The target is a bacterial DUF7723 domain-containing protein: MPDIKSIADGADIIVNGYAFTRKDDCIHVLNLNSPDKAVVFSLDGEVLETTMDDIELSIASRYLKQNLKFMED

The starting binder is a nanobody, numbered sequentially along its chain: QWQLVESGGGLVQAGGSLRLSCTASGFAIRRAAVGWYRQTAGNEREWVAFIDVFSFTLYADSVKGRFTISRDNAKNTVYLQMNSLKPEDTAVYYCAAYRGSSSDYSWGQGTPVTVSS

Co-folded model of the target and the binder:
């Protein structure tokens, strides 16, 4: 069985089943429970690309705001 | 019924390269996240690389810098380019596609890779 936690080991932070990774002045977010759901945020928190609906985006945005300090240099 | 078929495995000397392919049928790979995994005898499958729907990639530490995952949505295929191969990379390689829940996935049949020293 693929171990979803192993995929998470490649990310910068994990918050409630979401993997956050900073790369190229963007924050990449992956839903580890539904890995076809992803969003790309700018460093200012704007949504650049998403497969998430509005409810999931609101959740991911909240987690980003709460955890952004851990992803800045 | 949707399927994945891995190909490209073989025997290669240490330091060599191989490119593995994971071709989907019955669904569009562009709508899926894809992971590569590998398995040696008597062990559980080990995650190797992952590519999301926006082509963002993640790698296990053991392969970072040596392996590259990519997608070609026109060919409905995900690739794993394996460079600087080591004997410890010897395994059967599997791809898995995620089109929903992380527990709702399919494996291919696997493609064996042997790296001789």
């Amino acid at each position: 069985m693929p171990d979803i936690k192993s995929i998470a080991d490649g990310a910068d932070i994990i918050v409630n089943g979401y993997a956050f990774t900073r790369k190229d002045d963007c924050i990449h977010v992956l839903n580890l429970n539904s890995p076809d759901k992803a969003v790309v945020f700018s460093l200012d928190g704007e949504v650049l690309e998403t497969t998430m609906d509005d409810i999931e985006l609101s959740i991911a945005s909240r987690y980003l705001k709460q955890n952004l300090k851990f992803m800045e240099d | 019924q949707w399927q994945l078929v891995e190909s490209g495995g073989g025997l290669v000397q240490a330091g060599g390269s191989l490119r593995l392919s994971c071709t989907a049928s019955g669904f569009a790979i562009r709508r899926a996240a894809v992971g590569w995994y590998r398995q040696t005898a008597g062990n559980e499958r080990e995650w190797v690389a992952f590519i999301d729907v926006f082509s963002f990639t993640l790698y296990a530490d053991s392969v970072k810098g040596r392996f590259t995952i990519s997608r070609d949505n026109a060919k409905n295929t995900v690739y794993l380019q394996m460079n600087s191969l080591k004997p410890e990379d010897t395994a059967v390689y599997y791809c898995a596609a995620y089109r929903g829940s992380s527990s709702d996935y399919s494996w291919g049949q696997g493609t064996p890779v042997t790296v001789s020293s």

All structures and changes in binding described here are computed, not measured.

In the first step, alanine 33 to glycine in the binder's CDR1 raises predicted binding. Alanine rests against target Pro35, whereas glycine only grazes Pro35 and Asp36. Losing the methyl group may give this target loop room to settle. Gly33 enters the working design.

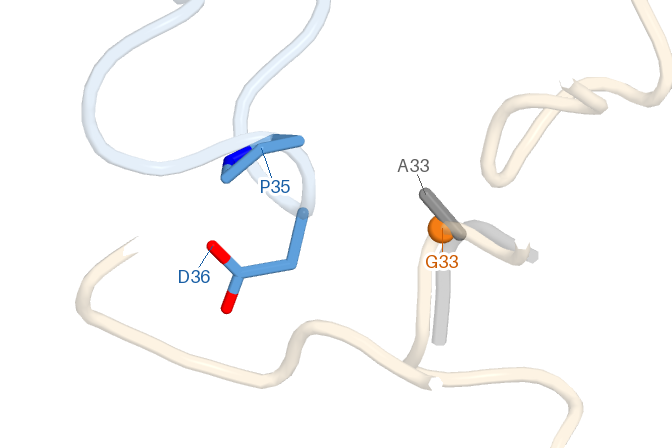
Alanine 33 to glycine beside target Pro35 and Asp36, with the old side chain gray, the new orange and target residues blue. In every panel, a dashed line is a polar contact in that particular model; the discussion ignores those that don't recur across predictions.

With phenylalanine 56 to leucine in CDR2 and tyrosine 105 to alanine in CDR3, modelled engagement improves over the working design. Leucine keeps the ring's contacts with target Thr21, Lys23 and His28, while alanine gives up a faint touch on target Pro2. Neither ring seems necessary, though the gain cannot be assigned to either substitution. Both are kept.

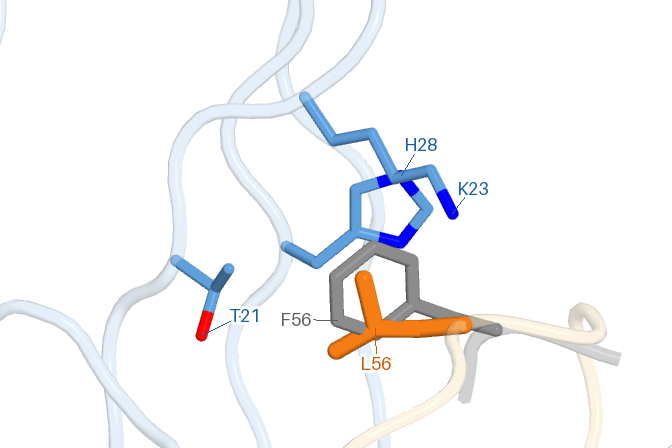
Phenylalanine 56 to leucine beside target Thr21, Lys23 and His28.

In the CDR2 variant with aspartate 52 to threonine and leucine 56 to phenylalanine, predicted binding is about as strong as in the working design. Threonine brushes target Leu30 and Ala38 as aspartate does, but no longer His28. The restored ring covers the same residues as leucine. Neither is adopted.

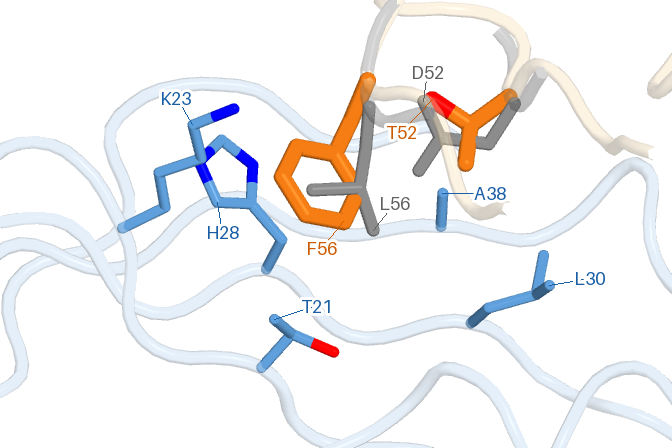
Aspartate 52 to threonine and leucine 56 to phenylalanine near target Lys23, His28 and Leu30.

Aspartate 52 to glutamate with leucine 56 to valine gives a binder expected to be far looser than the working design. The longer acid gains a hydrogen bond to target His28, but valine keeps only His28 and loses target Thr21 and Lys23. Valine may be too short to span these strand residues. The pair is dropped.

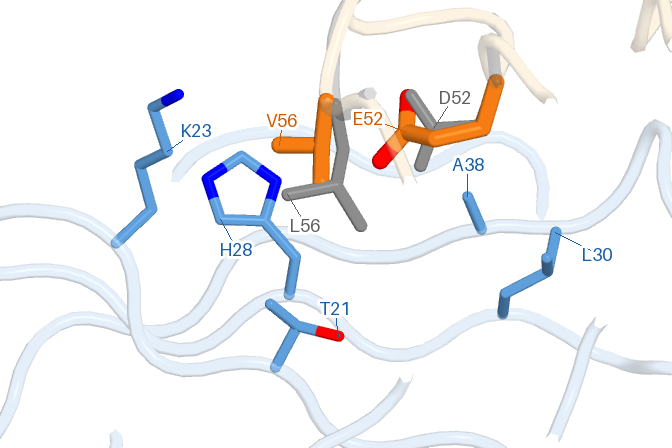
Aspartate 52 to glutamate and leucine 56 to valine near target Thr21, Lys23 and His28.

Valine 53 to tyrosine and leucine 58 to tyrosine, both in CDR2, are estimated to diminish binding sharply. The original side chains lie against target Asp36 and Gly10, respectively. The variant cannot be placed reliably on the target, so crowding by the larger rings is only a guess, and neither is kept.

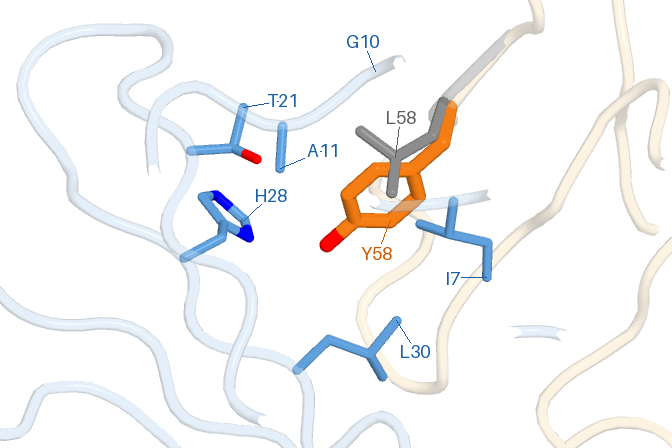
Leucine 58 to tyrosine near target Ile7, Gly10 and Ala11.

Here glycine 33 to tyrosine, with arginine 99 to tyrosine in CDR3, greatly lowers predicted binding. Both original residues skim target Asp36, and the glycine also skims Pro35. There may be little room for rings beside this loop, but no dependable structure emerges to show it. The working design stands.

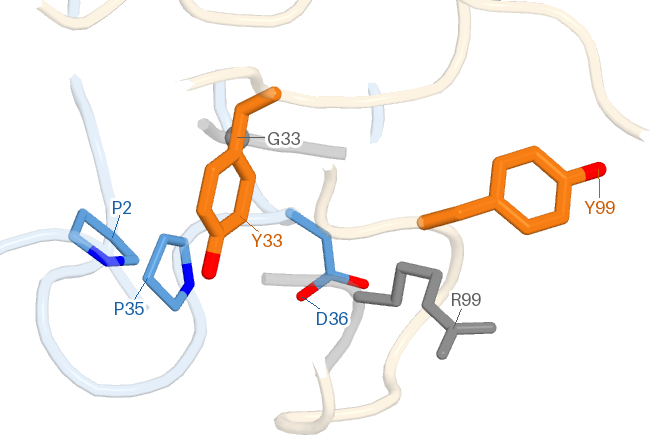
Glycine 33 to tyrosine and arginine 99 to tyrosine near target Pro35 and Asp36.

With phenylalanine 50 to leucine and leucine 56 to glutamate in CDR2, computed engagement is much reduced. In the working design, Phe50 meets target Ile7, Leu30 and Pro35, and Leu56 lies across the target's strands. The variant's placement is uncertain, but a smaller side chain and a new charge could both erode hydrophobic packing. Both are discarded.

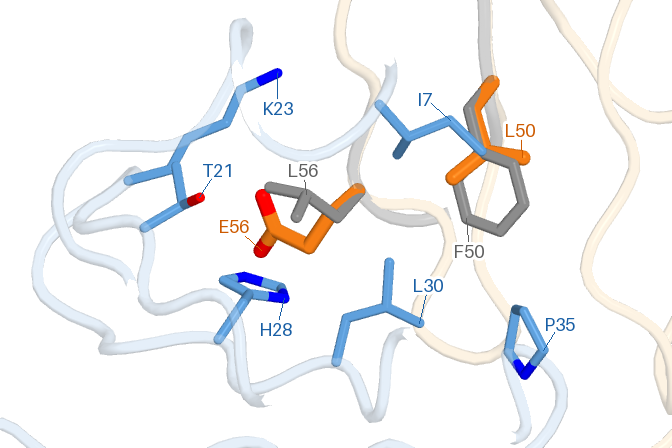
Phenylalanine 50 to leucine and leucine 56 to glutamate, overlaid on the earlier pose near target Ile7, His28 and Leu30.

In the arginine 31 to tyrosine variant, modelled binding is about as strong as in the working design. Either side chain at this CDR1 position only just reaches target Asp36, which suggests that the charge contributes little. Arginine stays.

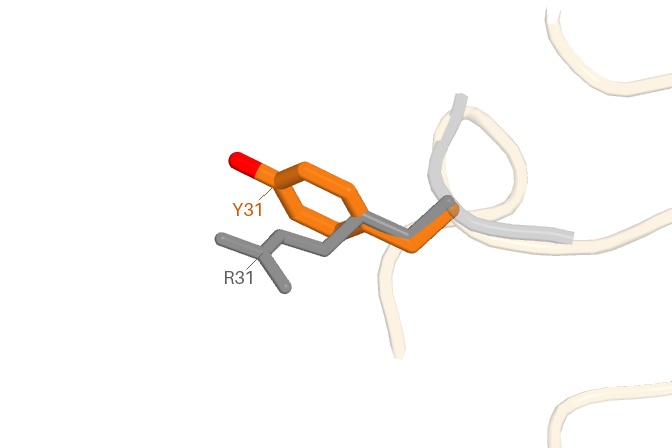
Arginine 31 to tyrosine, with no target residue close enough to draw.

Valine 53 to isoleucine, with serine 102 to tyrosine in CDR3, yields a binder predicted to be looser. Isoleucine adds target Thr51 to valine's contact with Asp36. Tyrosine keeps serine's contacts with target Ile4, Asn33 and Pro35, including the backbone hydrogen bond to Asn33. These contacts do not explain the loss, and the pair is set aside.

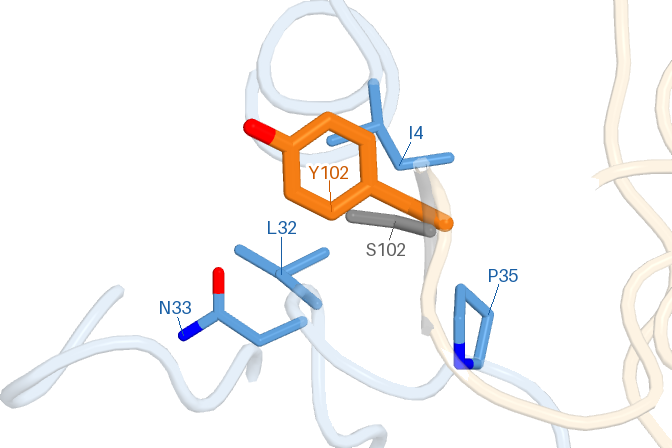
Serine 102 to tyrosine near target Ile4, Asn33 and Pro35.

Arginine 31 to phenylalanine, with glycine 100 to glutamate in CDR3, is estimated to leave binding about unchanged. Binder position 31 still only grazes target Asp36. The backbone hydrogen bond from position 100 moves from target Ser34 to Asp36, and binder Ser101 gains backbone bonds to both. Binder Ser102, however, lets go of target Ile4 and Asn33, so gains and losses may cancel. Neither substitution is retained.

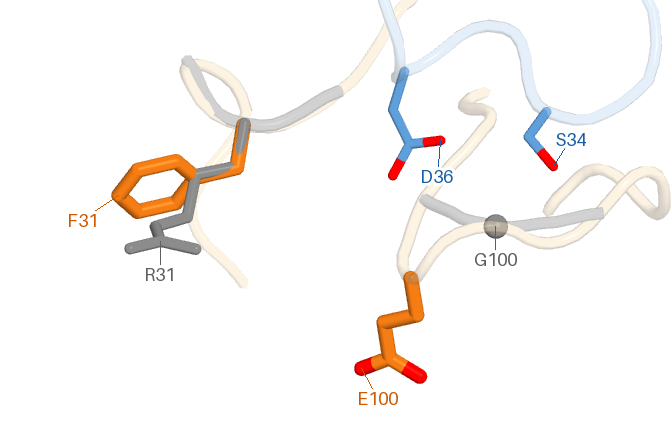
Arginine 31 to phenylalanine and glycine 100 to glutamate, with target Ser34 and Asp36.

In this step, aspartate 52 to threonine with leucine 58 to phenylalanine raises predicted binding. Threonine sits firmly against target Leu30, which aspartate only brushes, and binder position 58 shifts from Gly10 to Ile7 on the target's helix. Binder Val53 also gains target Thr51. Better hydrophobic packing is a plausible cause, though neither substitution is tested alone. Both join the working design.

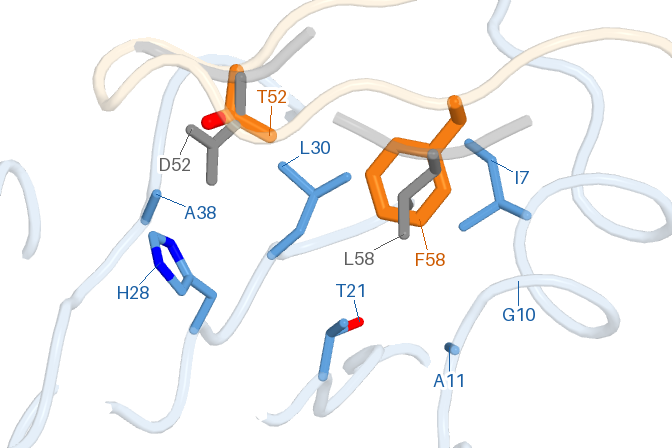
Aspartate 52 to threonine and leucine 58 to phenylalanine near target Ile7, Gly10 and Leu30.

With alanine 32 to arginine in CDR1 and serine 101 to leucine in CDR3, modelled engagement falls far below that of the working design. Arginine turns a faint contact with target Asp36 into a salt bridge, while leucine, like serine, skims target Asn33, Ser34 and Pro35. Nothing in these contacts accounts for the drop. The pair is rejected.

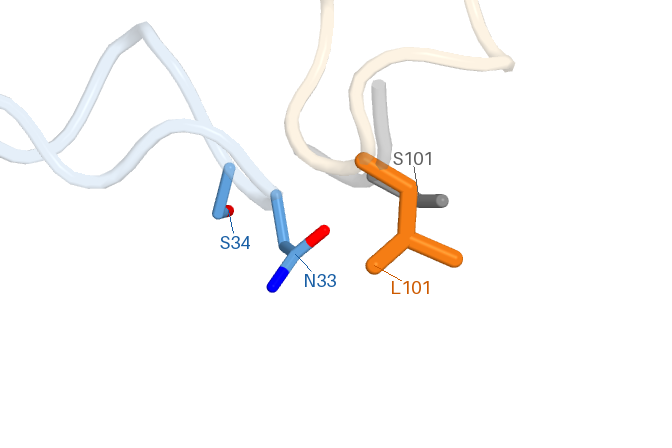
Serine 101 to leucine near target Asn33 and Ser34.

In the variant with glycine 33 to methionine and glycine 100 to tyrosine, predicted binding is far weaker. Methionine reaches target Ile4, Ile7 and Pro35, tyrosine keeps the backbone bond to target Ser34, and binder Ser102 gains a hydrogen bond to the backbone of target Leu32. Yet binder Phe50 and Thr52 both lose target Leu30, and Phe50 also loses Pro35. The added bulk may displace this central packing, and both glycines stay.

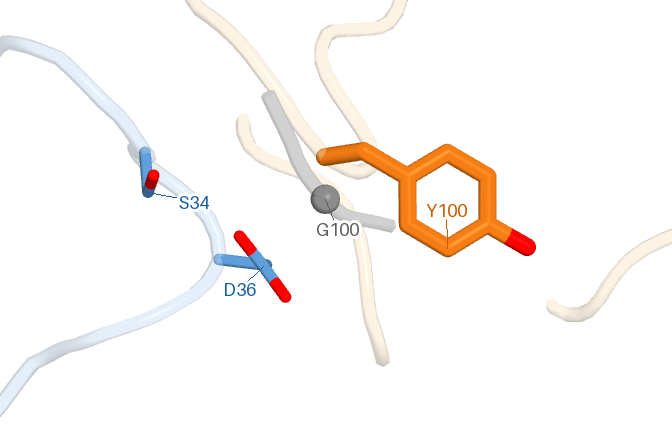
Glycine 100 to tyrosine near target Ser34 and Asp36.

Phenylalanine 50 to glutamate with serine 102 to glutamate makes a binder expected to be much looser. In the working design, Phe50 now contacts target Pro2, Leu30 and Pro35, while Ser102 hydrogen-bonds to target Asn33. The variant has no trustworthy pose, but burying an acid against that nonpolar patch would probably be costly. Neither is carried forward.

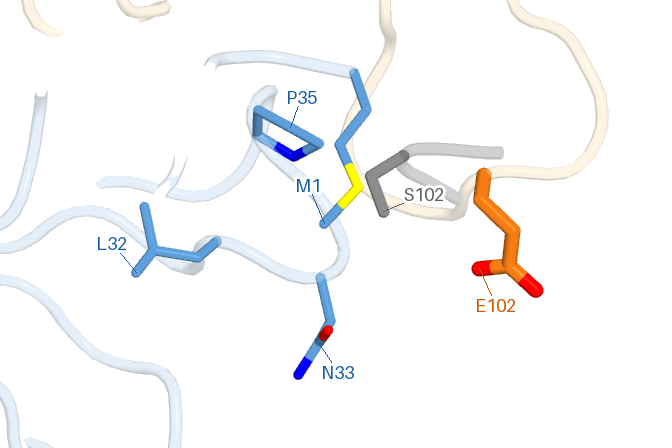
Serine 102 to glutamate, overlaid on the earlier pose near target Met1, Asn33 and Pro35.

Tyrosine 98 to glycine in CDR3 is estimated to diminish binding greatly. Tyrosine lies against target Met1 and Pro35 and hydrogen-bonds to the Met1 backbone. Glycine leaves only glancing contacts, and binder Ser102 also loses target Pro35. This lone substitution suggests that the tyrosine helps hold both the target's N-terminus and its loop, and Tyr98 remains in the binder.

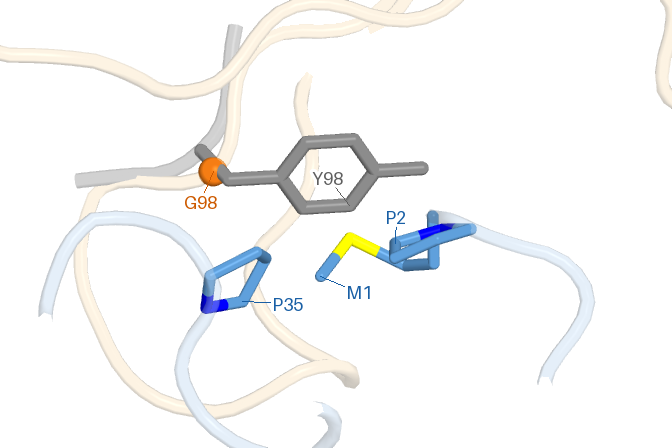
Tyrosine 98 to glycine near target Met1, Pro2 and Pro35.

Here glycine 33 to proline with phenylalanine 58 to serine steeply lowers computed binding. Proline presses closer to target Pro35 and Asp36, but serine scarcely reaches target Ile7. Binder Phe50 loses target Pro35, and binder Val53 loses target Asp36 and Thr51. Crowding at the loop, the missing ring or both may be responsible. The working design is unchanged.

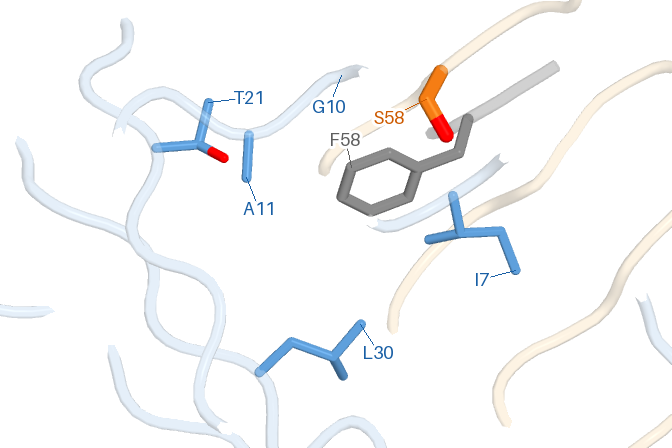
Phenylalanine 58 to serine near target Ile7, Gly10 and Ala11.

With phenylalanine 54 to histidine in CDR2 and serine 102 to threonine, predicted engagement is greatly reduced. Binder Phe54 spreads across target Ala38, Val40, Glu49, Thr50 and Thr51, and binder Ser102 fits against target Asn33. A more polar ring or an added methyl could disturb these fits, but the variant's position is too uncertain to tell. Both are dropped.

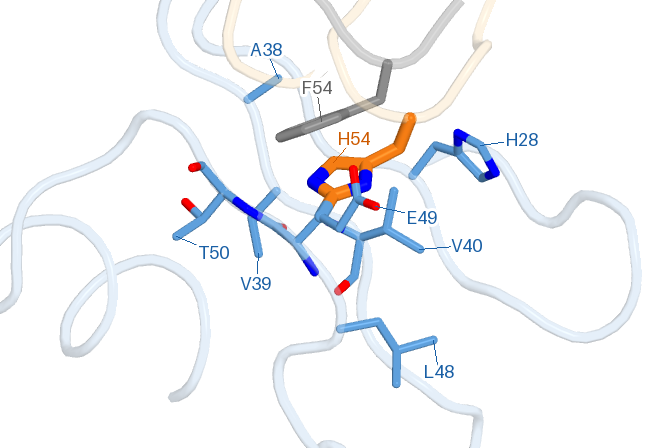
Phenylalanine 54 to histidine near target Ala38, Val40 and Glu49.

In the valine 53 to alanine variant, modelled binding roughly matches the working design. Contact with target Asp36 and Thr51 fades, while binder Arg31 settles against Thr51 and approaches the like charge of target Lys37. Valine's packing appears dispensable or replaceable, but without a gain it stays.

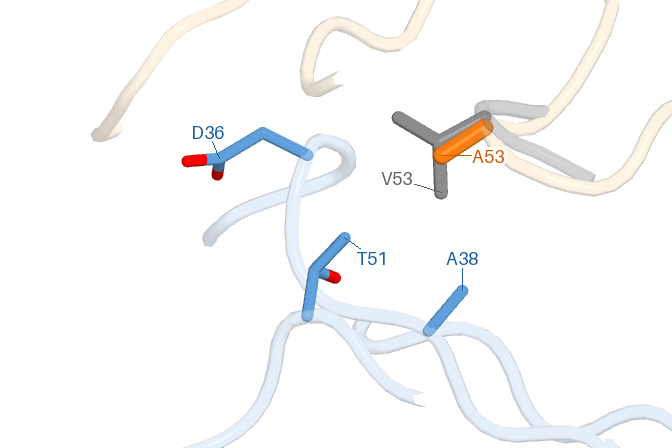
Valine 53 to alanine near target Asp36, Ala38 and Thr51.

Serine 102 to tyrosine on its own gives a binder predicted to be looser than the working design. Tyrosine preserves the contacts with target Met1, Asn33 and Pro35 and the backbone pairing with Asn33, but loses the serine side chain's hydrogen bond to the Asn33 backbone. That loss may contribute, although awkward bulk would also fit the earlier step with this tyrosine. Serine is retained.

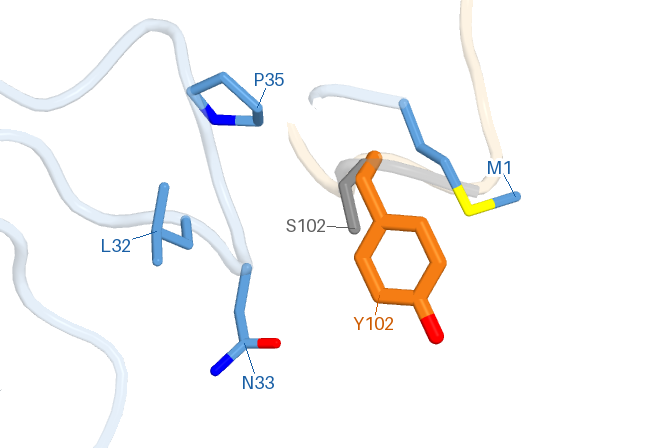
Serine 102 to tyrosine near target Met1, Asn33 and Pro35.

The best design carries alanine 33 to glycine, aspartate 52 to threonine, phenylalanine 56 to leucine, leucine 58 to phenylalanine and tyrosine 105 to alanine. Its interface is modelled with confidence, and it is predicted to bind far better than the start.

Its sequence is: QWQLVESGGGLVQAGGSLRLSCTASGFAIRRAGVGWYRQTAGNEREWVAFITVFSLTFYADSVKGRFTISRDNAKNTVYLQMNSLKPEDTAVYYCAAYRGSSSDASWGQGTPVTVSS

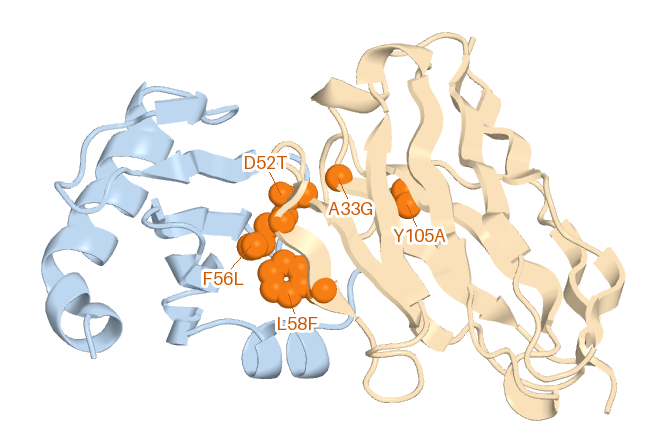
The final complex, with the target pale blue, the binder pale orange and side chains that differ from the start as orange spheres.

Against this target, the predictions favor a largely hydrophobic CDR2. Binder Phe50 covers target Pro2, Leu30 and Pro35, binder Phe54 covers the patch around target Val40, and binder Phe58 meets target Ile7. Among these rings, the binder's Thr52 suits target Leu30, and its position 56 accepts leucine or phenylalanine, both long enough to span target Thr21, Lys23 and His28. In CDR3, the predictions favor Tyr98 against target Met1 and Pro35, with small Gly100 and Ser102 hydrogen-bonding to target Ser34 and Asn33.

Glycine fares best at binder position 33, while position 31 tolerates aromatics and position 53 tolerates alanine. The clearest things to avoid are removing the binder's Tyr98 side chain and placing tyrosine at 102. Paired substitutions argue, less directly, against bulk at 33, acids at 50 or 56, and smaller or more polar replacements for the CDR2 rings. A new hydrogen bond or salt bridge does not ensure better predicted binding, especially when existing packing is lost.